# Reading a Nanobody Interface on a RelE/ParE Family Toxin

## The surface the binder covers

Problem: What does the target offer a binder?

Solution: The target is a RelE/ParE family toxin of a type II toxin-antitoxin system, from the Bacteroidota/Chlorobiota group; the sequence may be a single domain of it. The binder is a nanobody. Both chains are numbered sequentially from their first residue.

Target sequence: MLKVYLSPLAEKKLSLLLEFIEQQWAKKERDEFLQKVLNAFKRVATHPESCPKSDTFPNLFKCVVSKQTSFFYRFNSEELEIITVFDNRQDPHKIDSDIKKYFSQ

Starting nanobody: QVQLQESGGGLVQAGGSLRLSCTTSGLFNVFYRLSWFRQAPGEEREFVGAIRRRGGSTDYADSVKGRFTISRDNAKNTFYLQMNSLKTEDTAVYYCAASILPGSSPTEPYDYWGQGTQVTVSS

The covered surface is a greasy patch with charges around it. Strand residues V4, Y5 and L6 lie beside two helical stretches, one carrying P8, E11, L14, S15 and L18, the other R30, D31, L34, Q35 and L38. In the starting design, CDR1 meets the strand through L27, N29 and V30. CDR2 sends R53 and R54 to the target's E11. CDR3 lays I100, L101, D111 and Y112 over the helices.

Every structure and outcome here is computed by a structure prediction model; none has been tested in the laboratory.

## CDR loops over the two helices

Problem: The starting design is the first lead. What happens if L101, in CDR3, becomes threonine (L101T)?

Solution: L101T is predicted to be very harmful, and the lead stays. L101 packs against the target's S15 and L18, whereas the model finds no clear placement for the variant. Threonine is smaller and more polar than leucine, so it probably suits greasy L18 less well.

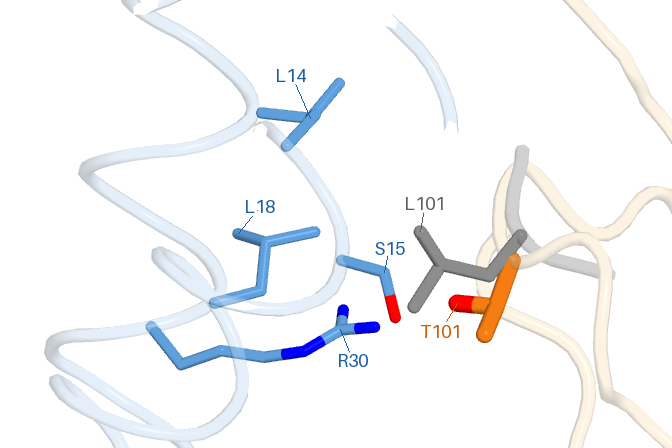
Close-up of L101T laid onto the earlier pose, with the old side chain gray, the new one orange and target residues L14, S15, L18 and R30 blue. Dashes in these pictures mark polar contacts in a single prediction; the text counts only contacts that most of the models share.

Problem: Does the double mutation G26S/R54F, in CDR1 and CDR2, improve the current lead?

Solution: This design is far less likely to bind, by the model, and is dropped. G26 only grazes the target's M1, but R54 packs on P8 and forms a salt bridge with E11. Phenylalanine has no charge to offer E11, a plausible cost. No settled pose emerges, and the two mutations cannot be judged separately.

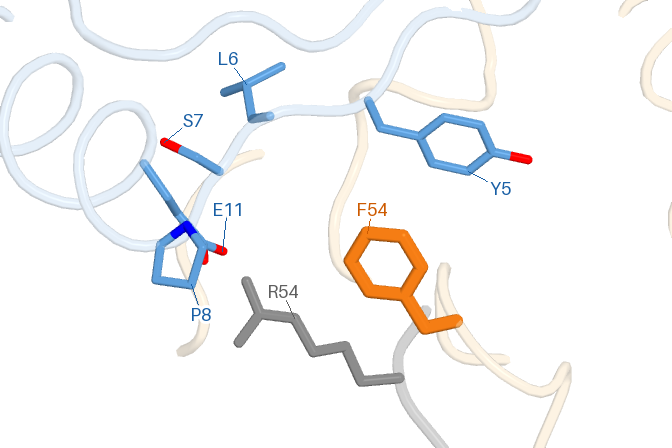
Close-up of R54F with target residues Y5, L6, S7, P8 and E11.

Problem: The binder's own L34 closes CDR1. Can it become glutamate (L34E)?

Solution: No: L34E is predicted to be strongly harmful, so the lead is unchanged. This leucine has no lasting contact with the target, and the variant gets no reliable pose. Contacts therefore do not explain the result; a charge replacing a greasy side chain may upset the nanobody itself.

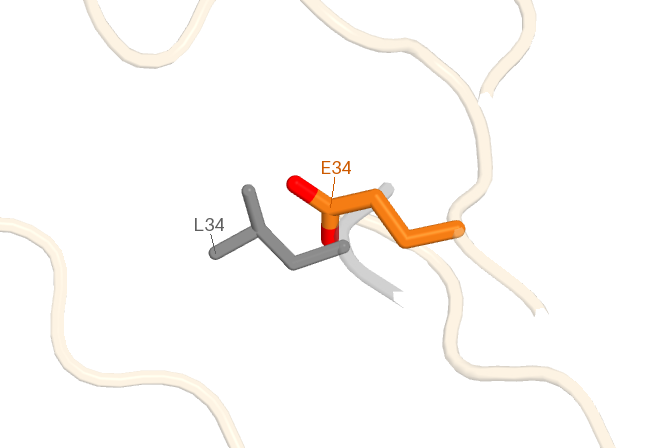
Close-up of L34E, with no target residue near enough to be drawn.

Problem: What does P109G do, late in CDR3?

Solution: P109G is predicted to be helpful and becomes the current lead. Neither proline nor glycine holds a stable contact with the target. The one recorded gain is elsewhere, where the binder's L27 now packs on the target's K42. That is too little to explain the improvement.

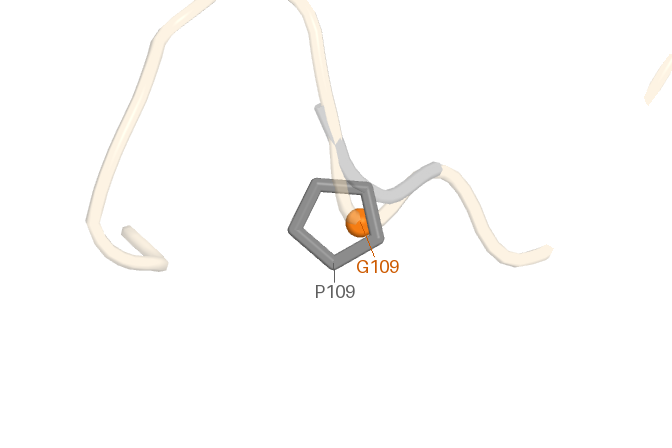
Close-up of P109G, with no target residue near enough to be drawn.

Problem: With G109 in place, how does L101T fare?

Solution: Again it is much less likely to bind, by the model, and the lead carrying P109G stands. L101 still covers the target's S15 and L18, and the threonine variant still lacks a dependable pose. The same inference holds: a smaller, more polar side chain is a poor substitute beside L18.

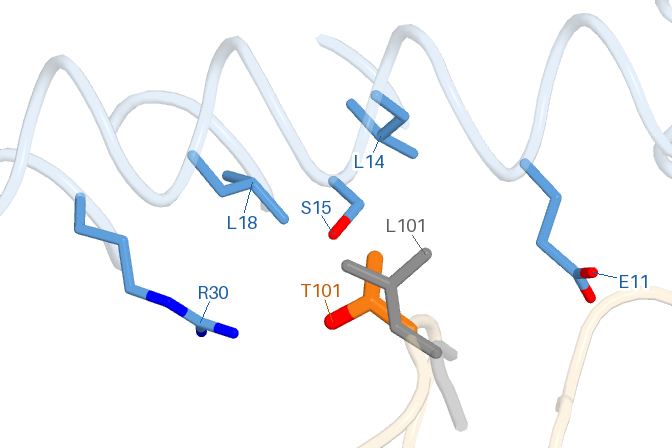
Close-up of L101T laid onto the earlier pose, with target residues E11, L14, S15, L18 and R30.

## CDR1 and CDR2 along the strand

Problem: N29 sits in CDR1, facing the strand. Is serine (N29S) an adequate replacement?

Solution: N29S is predicted to be harmful, and the lead is kept. N29 packs on the target's Y5; S29 merely grazes L6 and E11, perhaps because it is shorter. The whole pose shifts. R53 gains a hydrogen bond to S15, but V30 leaves V4 and I100 leaves L38.

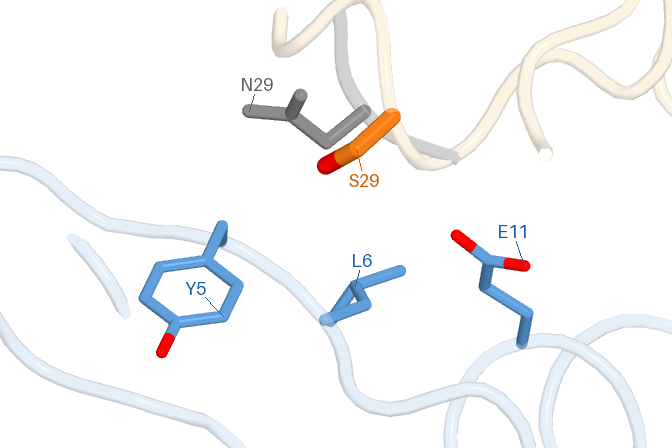
Close-up of N29S, the old binder laid onto the new pose, with target residues Y5, L6 and E11.

Problem: Next door, what follows from F28V?

Solution: The model favors F28V, which joins P109G in the current lead. Position 28 has no steady contact with the target before or after. Nearby, though, the binder's F31 now packs on the target's L38. That added greasy contact may contribute, but it does not prove the cause.

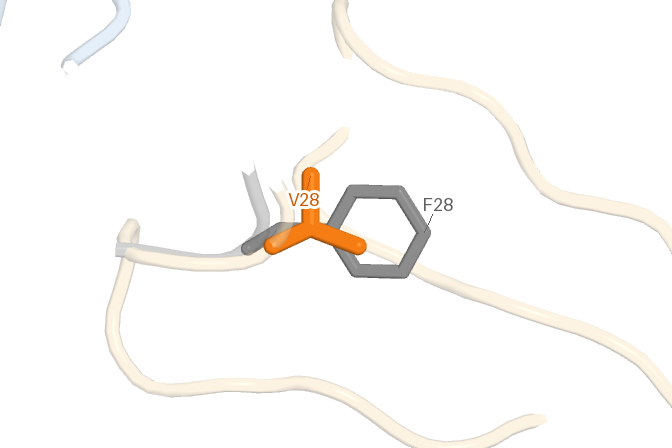
Close-up of F28V, with no target residue near enough to be drawn.

Problem: Can the current lead accept R53K/L101G, one mutation in CDR2 and one in CDR3?

Solution: The pair is predicted to be severely harmful and is not carried forward. R53 forms a salt bridge with the target's E11, while L101 packs on S15 and L18. Lysine keeps the positive charge, but glycine has no side chain to cover L18. That loss may matter, though the model gives no firm pose and the pair is not separated.

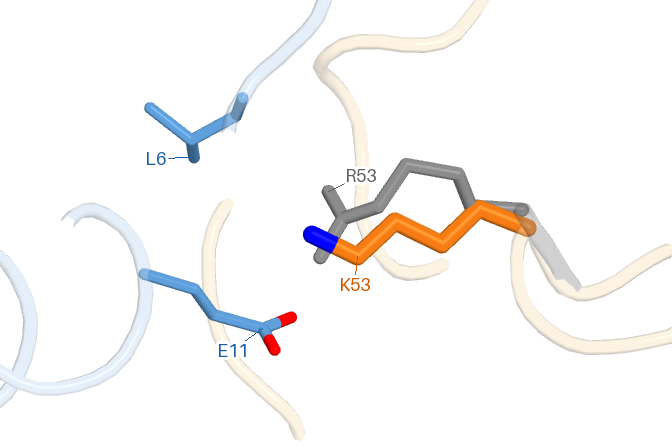
Close-up of R53K laid onto the earlier pose, with target residues L6 and E11.

Problem: What if CDR1 becomes greasier while CDR2 loses its arginine, as in N29I/R53H?

Solution: This design is far less likely to bind, by the model, so the lead remains. I29 packs on the target's V4, Y5 and L6, more than N29 reaches. H53, however, holds no steady contact where R53 had its salt bridge with E11. Losing that charge pairing may outweigh the new packing, but the two mutations come together.

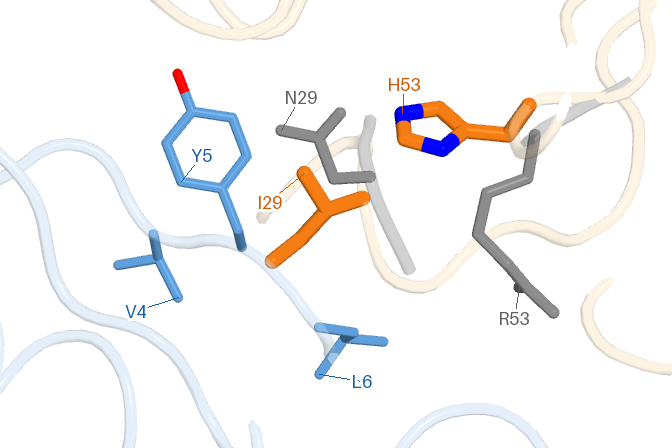
Close-up of N29I/R53H, the old binder laid onto the new pose, with target residues V4, Y5 and L6.

## The second helix, from R30 to L38

Problem: How does the current lead respond to G26F/D111F, which puts an aromatic ring in both CDR1 and CDR3?

Solution: The double mutation is predicted to be very harmful, and the lead holds. F26 packs on the target's L38 and K42, and F111 on L18, R30 and L34. Yet D111 had a salt bridge with R30, despite lying near the like-charged D31. Phenylalanine cannot replace that bridge, which may explain part of the loss; F26 may share the blame.

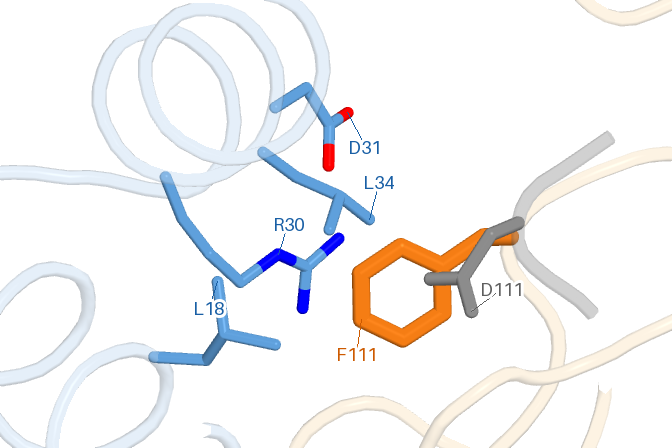
Close-up of D111F with target residues L18, R30, D31 and L34.

Problem: Does N29S behave differently now that the lead also carries F28V?

Solution: It is harmful once more, and by a larger margin than before F28V was added. S29 only brushes the target's L6 and E11, where N29 packs on Y5. The pose shifts, and V30 loses V4 while V2 loses L38. The smaller serine again seems unable to hold the strand. The lead is unchanged.

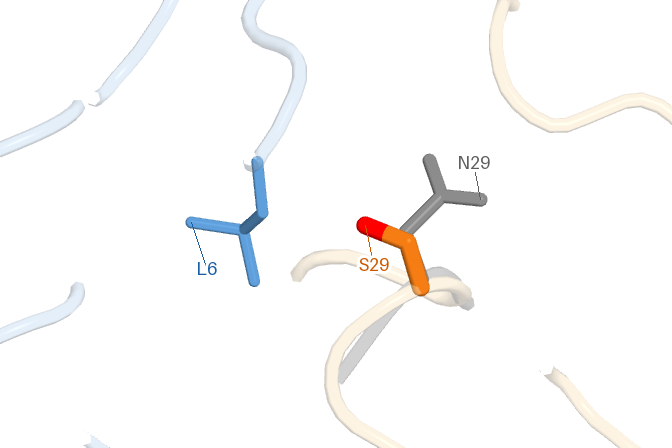
Close-up of N29S, the old binder laid onto the new pose, with target residue L6.

Problem: What does R52K/I100V do, changing CDR2 and CDR3 while keeping the character of each side chain?

Solution: The pair is predicted to be helpful, and both mutations enter the current lead. Position 52 has no steady contact either way. At position 100, isoleucine packs on the target's L14 and L34, and valine on L34 and L38. A slightly smaller greasy side chain may fit well here, but the gain cannot be credited to either mutation alone.

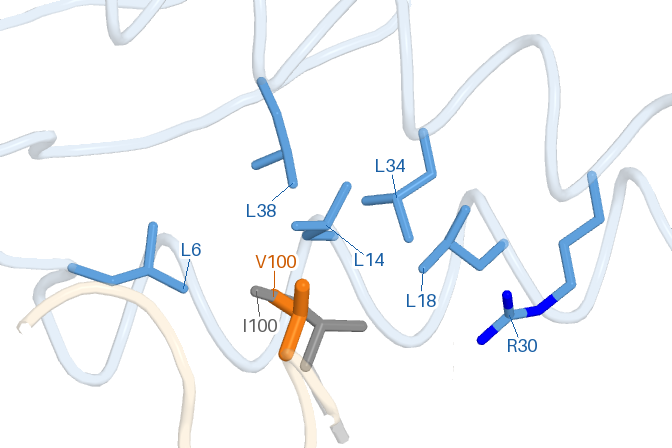
Close-up of I100V with target residues L6, L14, L18, R30, L34 and L38.

Problem: Y112, near the end of CDR3, has an aromatic ring. Will a larger one do (Y112W)?

Solution: Y112W is much less likely to bind, by the model, and is set aside. Tyrosine has a hydrogen bond to the target's Q35 and packs on Q35 and L38. Tryptophan keeps that bond and packs on L34 and L38. These contacts look equivalent, so they do not explain the drop; the bulkier ring may simply fit less well.

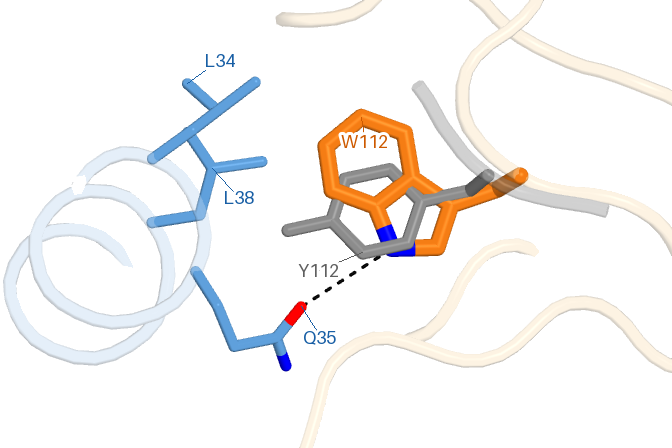
Close-up of Y112W with target residues L34, Q35 and L38.

## Both ends of the footprint, Y5 and L18

Problem: What happens when N29S/L101T changes CDR1 and CDR3 together in the current lead?

Solution: The combination is predicted to be harmful, and the lead stays. S29 gives up Y5 for a glancing touch on L6 and E11. T101 keeps L18 but trades S15 for E19. The pose shifts, and V2 and V30 lose L38 and V4. Two smaller side chains plausibly weaken the packing, though their shares are unknown.

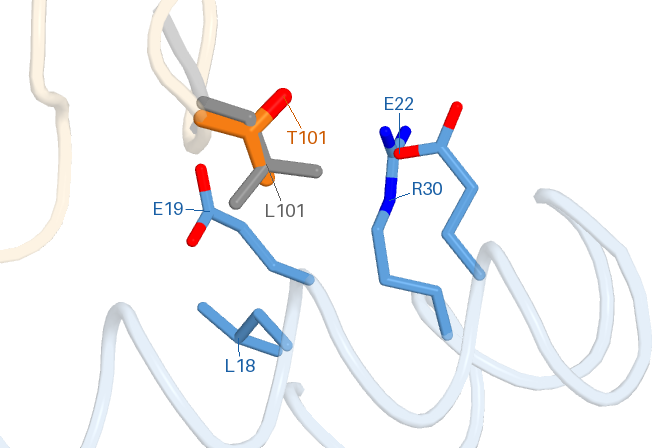
Close-up of L101T, the old binder laid onto the new pose, with target residues L18, E19, E22 and R30.

Problem: And G55D/L101T, which joins a new charge in CDR2 to the same CDR3 change?

Solution: By the model, this pair is far less likely to bind, and the lead is retained. D55 touches nothing steadily, as G55 did. T101 packs on the target's L18 and E19 and gains a hydrogen bond to E22. Meanwhile the pose shifts, and V2 and L27 both lose L38. The polar gain evidently does not make up for the lost greasy contact, but D55 may also contribute.

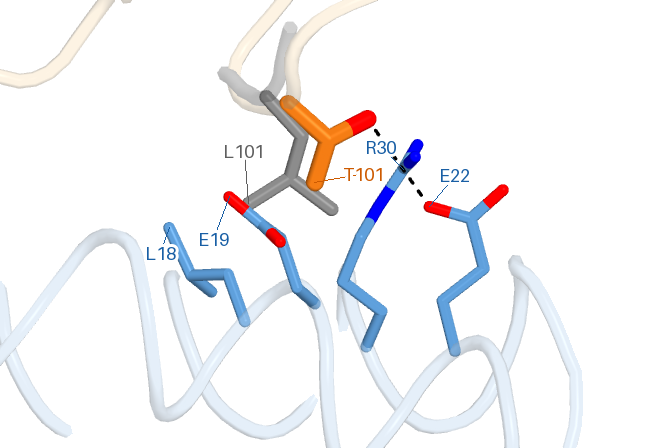
Close-up of L101T, the old binder laid onto the new pose, with target residues L18, E19, E22 and R30.

Problem: In this same lead, what does N29S do alone?

Solution: It is predicted to be strongly harmful, a bigger setback than N29S/L101T, for which the contacts offer no clear reason. S29 now makes a hydrogen bond to the backbone of the target's V4, but the packing on Y5 is gone. The pose shifts, and V30 also leaves V4. One polar contact seems a poor exchange for that packing.

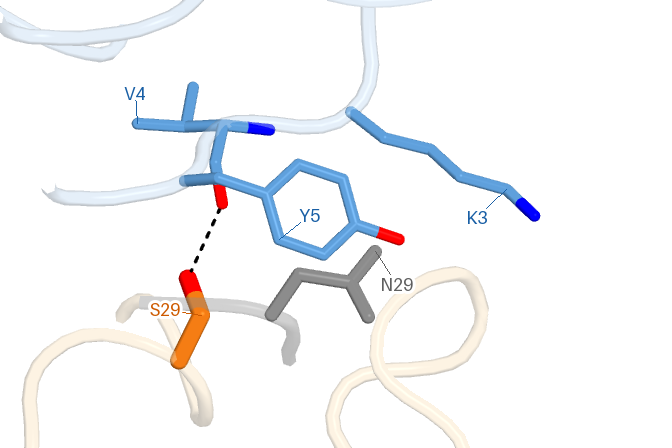
Close-up of N29S with target residues K3, V4 and Y5.

The overall best is therefore the lead carrying P109G, F28V and R52K/I100V, which the model ranks far above the starting design.

Final sequence: QVQLQESGGGLVQAGGSLRLSCTTSGLVNVFYRLSWFRQAPGEEREFVGAIKRRGGSTDYADSVKGRFTISRDNAKNTFYLQMNSLKTEDTAVYYCAASVLPGSSPTEGYDYWGQGTQVTVSS

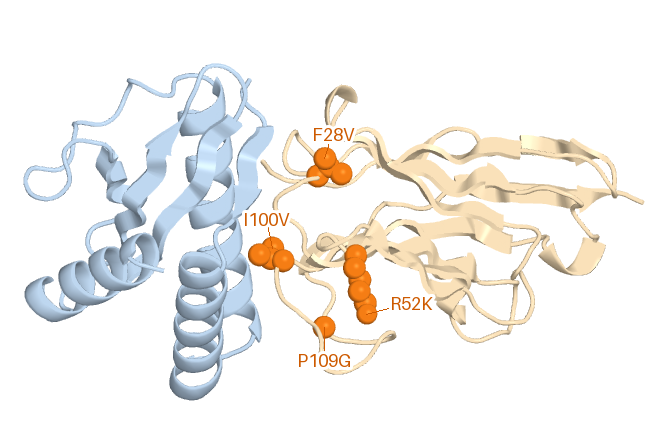
The whole final complex, target pale blue and binder pale orange, with the side chains that differ from the start as orange spheres.

## What this surface wants from a binder

Problem: Which positions carry the predicted interface, and what should each provide?

Solution: The predictions favor leucine at 101, packed on the target's S15 and L18; threonine fails there alone, and every pair that replaces L101 fails too. At 100, a medium-sized greasy side chain suits L34 and L38. Asparagine at 29 is best kept against Y5, since serine loses in every lead tried; isoleucine remains unresolved because it came with R53H.

Charges should match the target's: R53 faces E11, and D111 faces R30. Their replacements failed only in pairs, so that support is less direct. Y112 should stay tyrosine, as even tryptophan is predicted to hurt.

Positions without target contact still matter. G109 and V28 help and L34E harms, for reasons the contacts do not show. The things to avoid are small or polar substitutes at L101, serine at N29, and new contacts bought by giving up a salt bridge.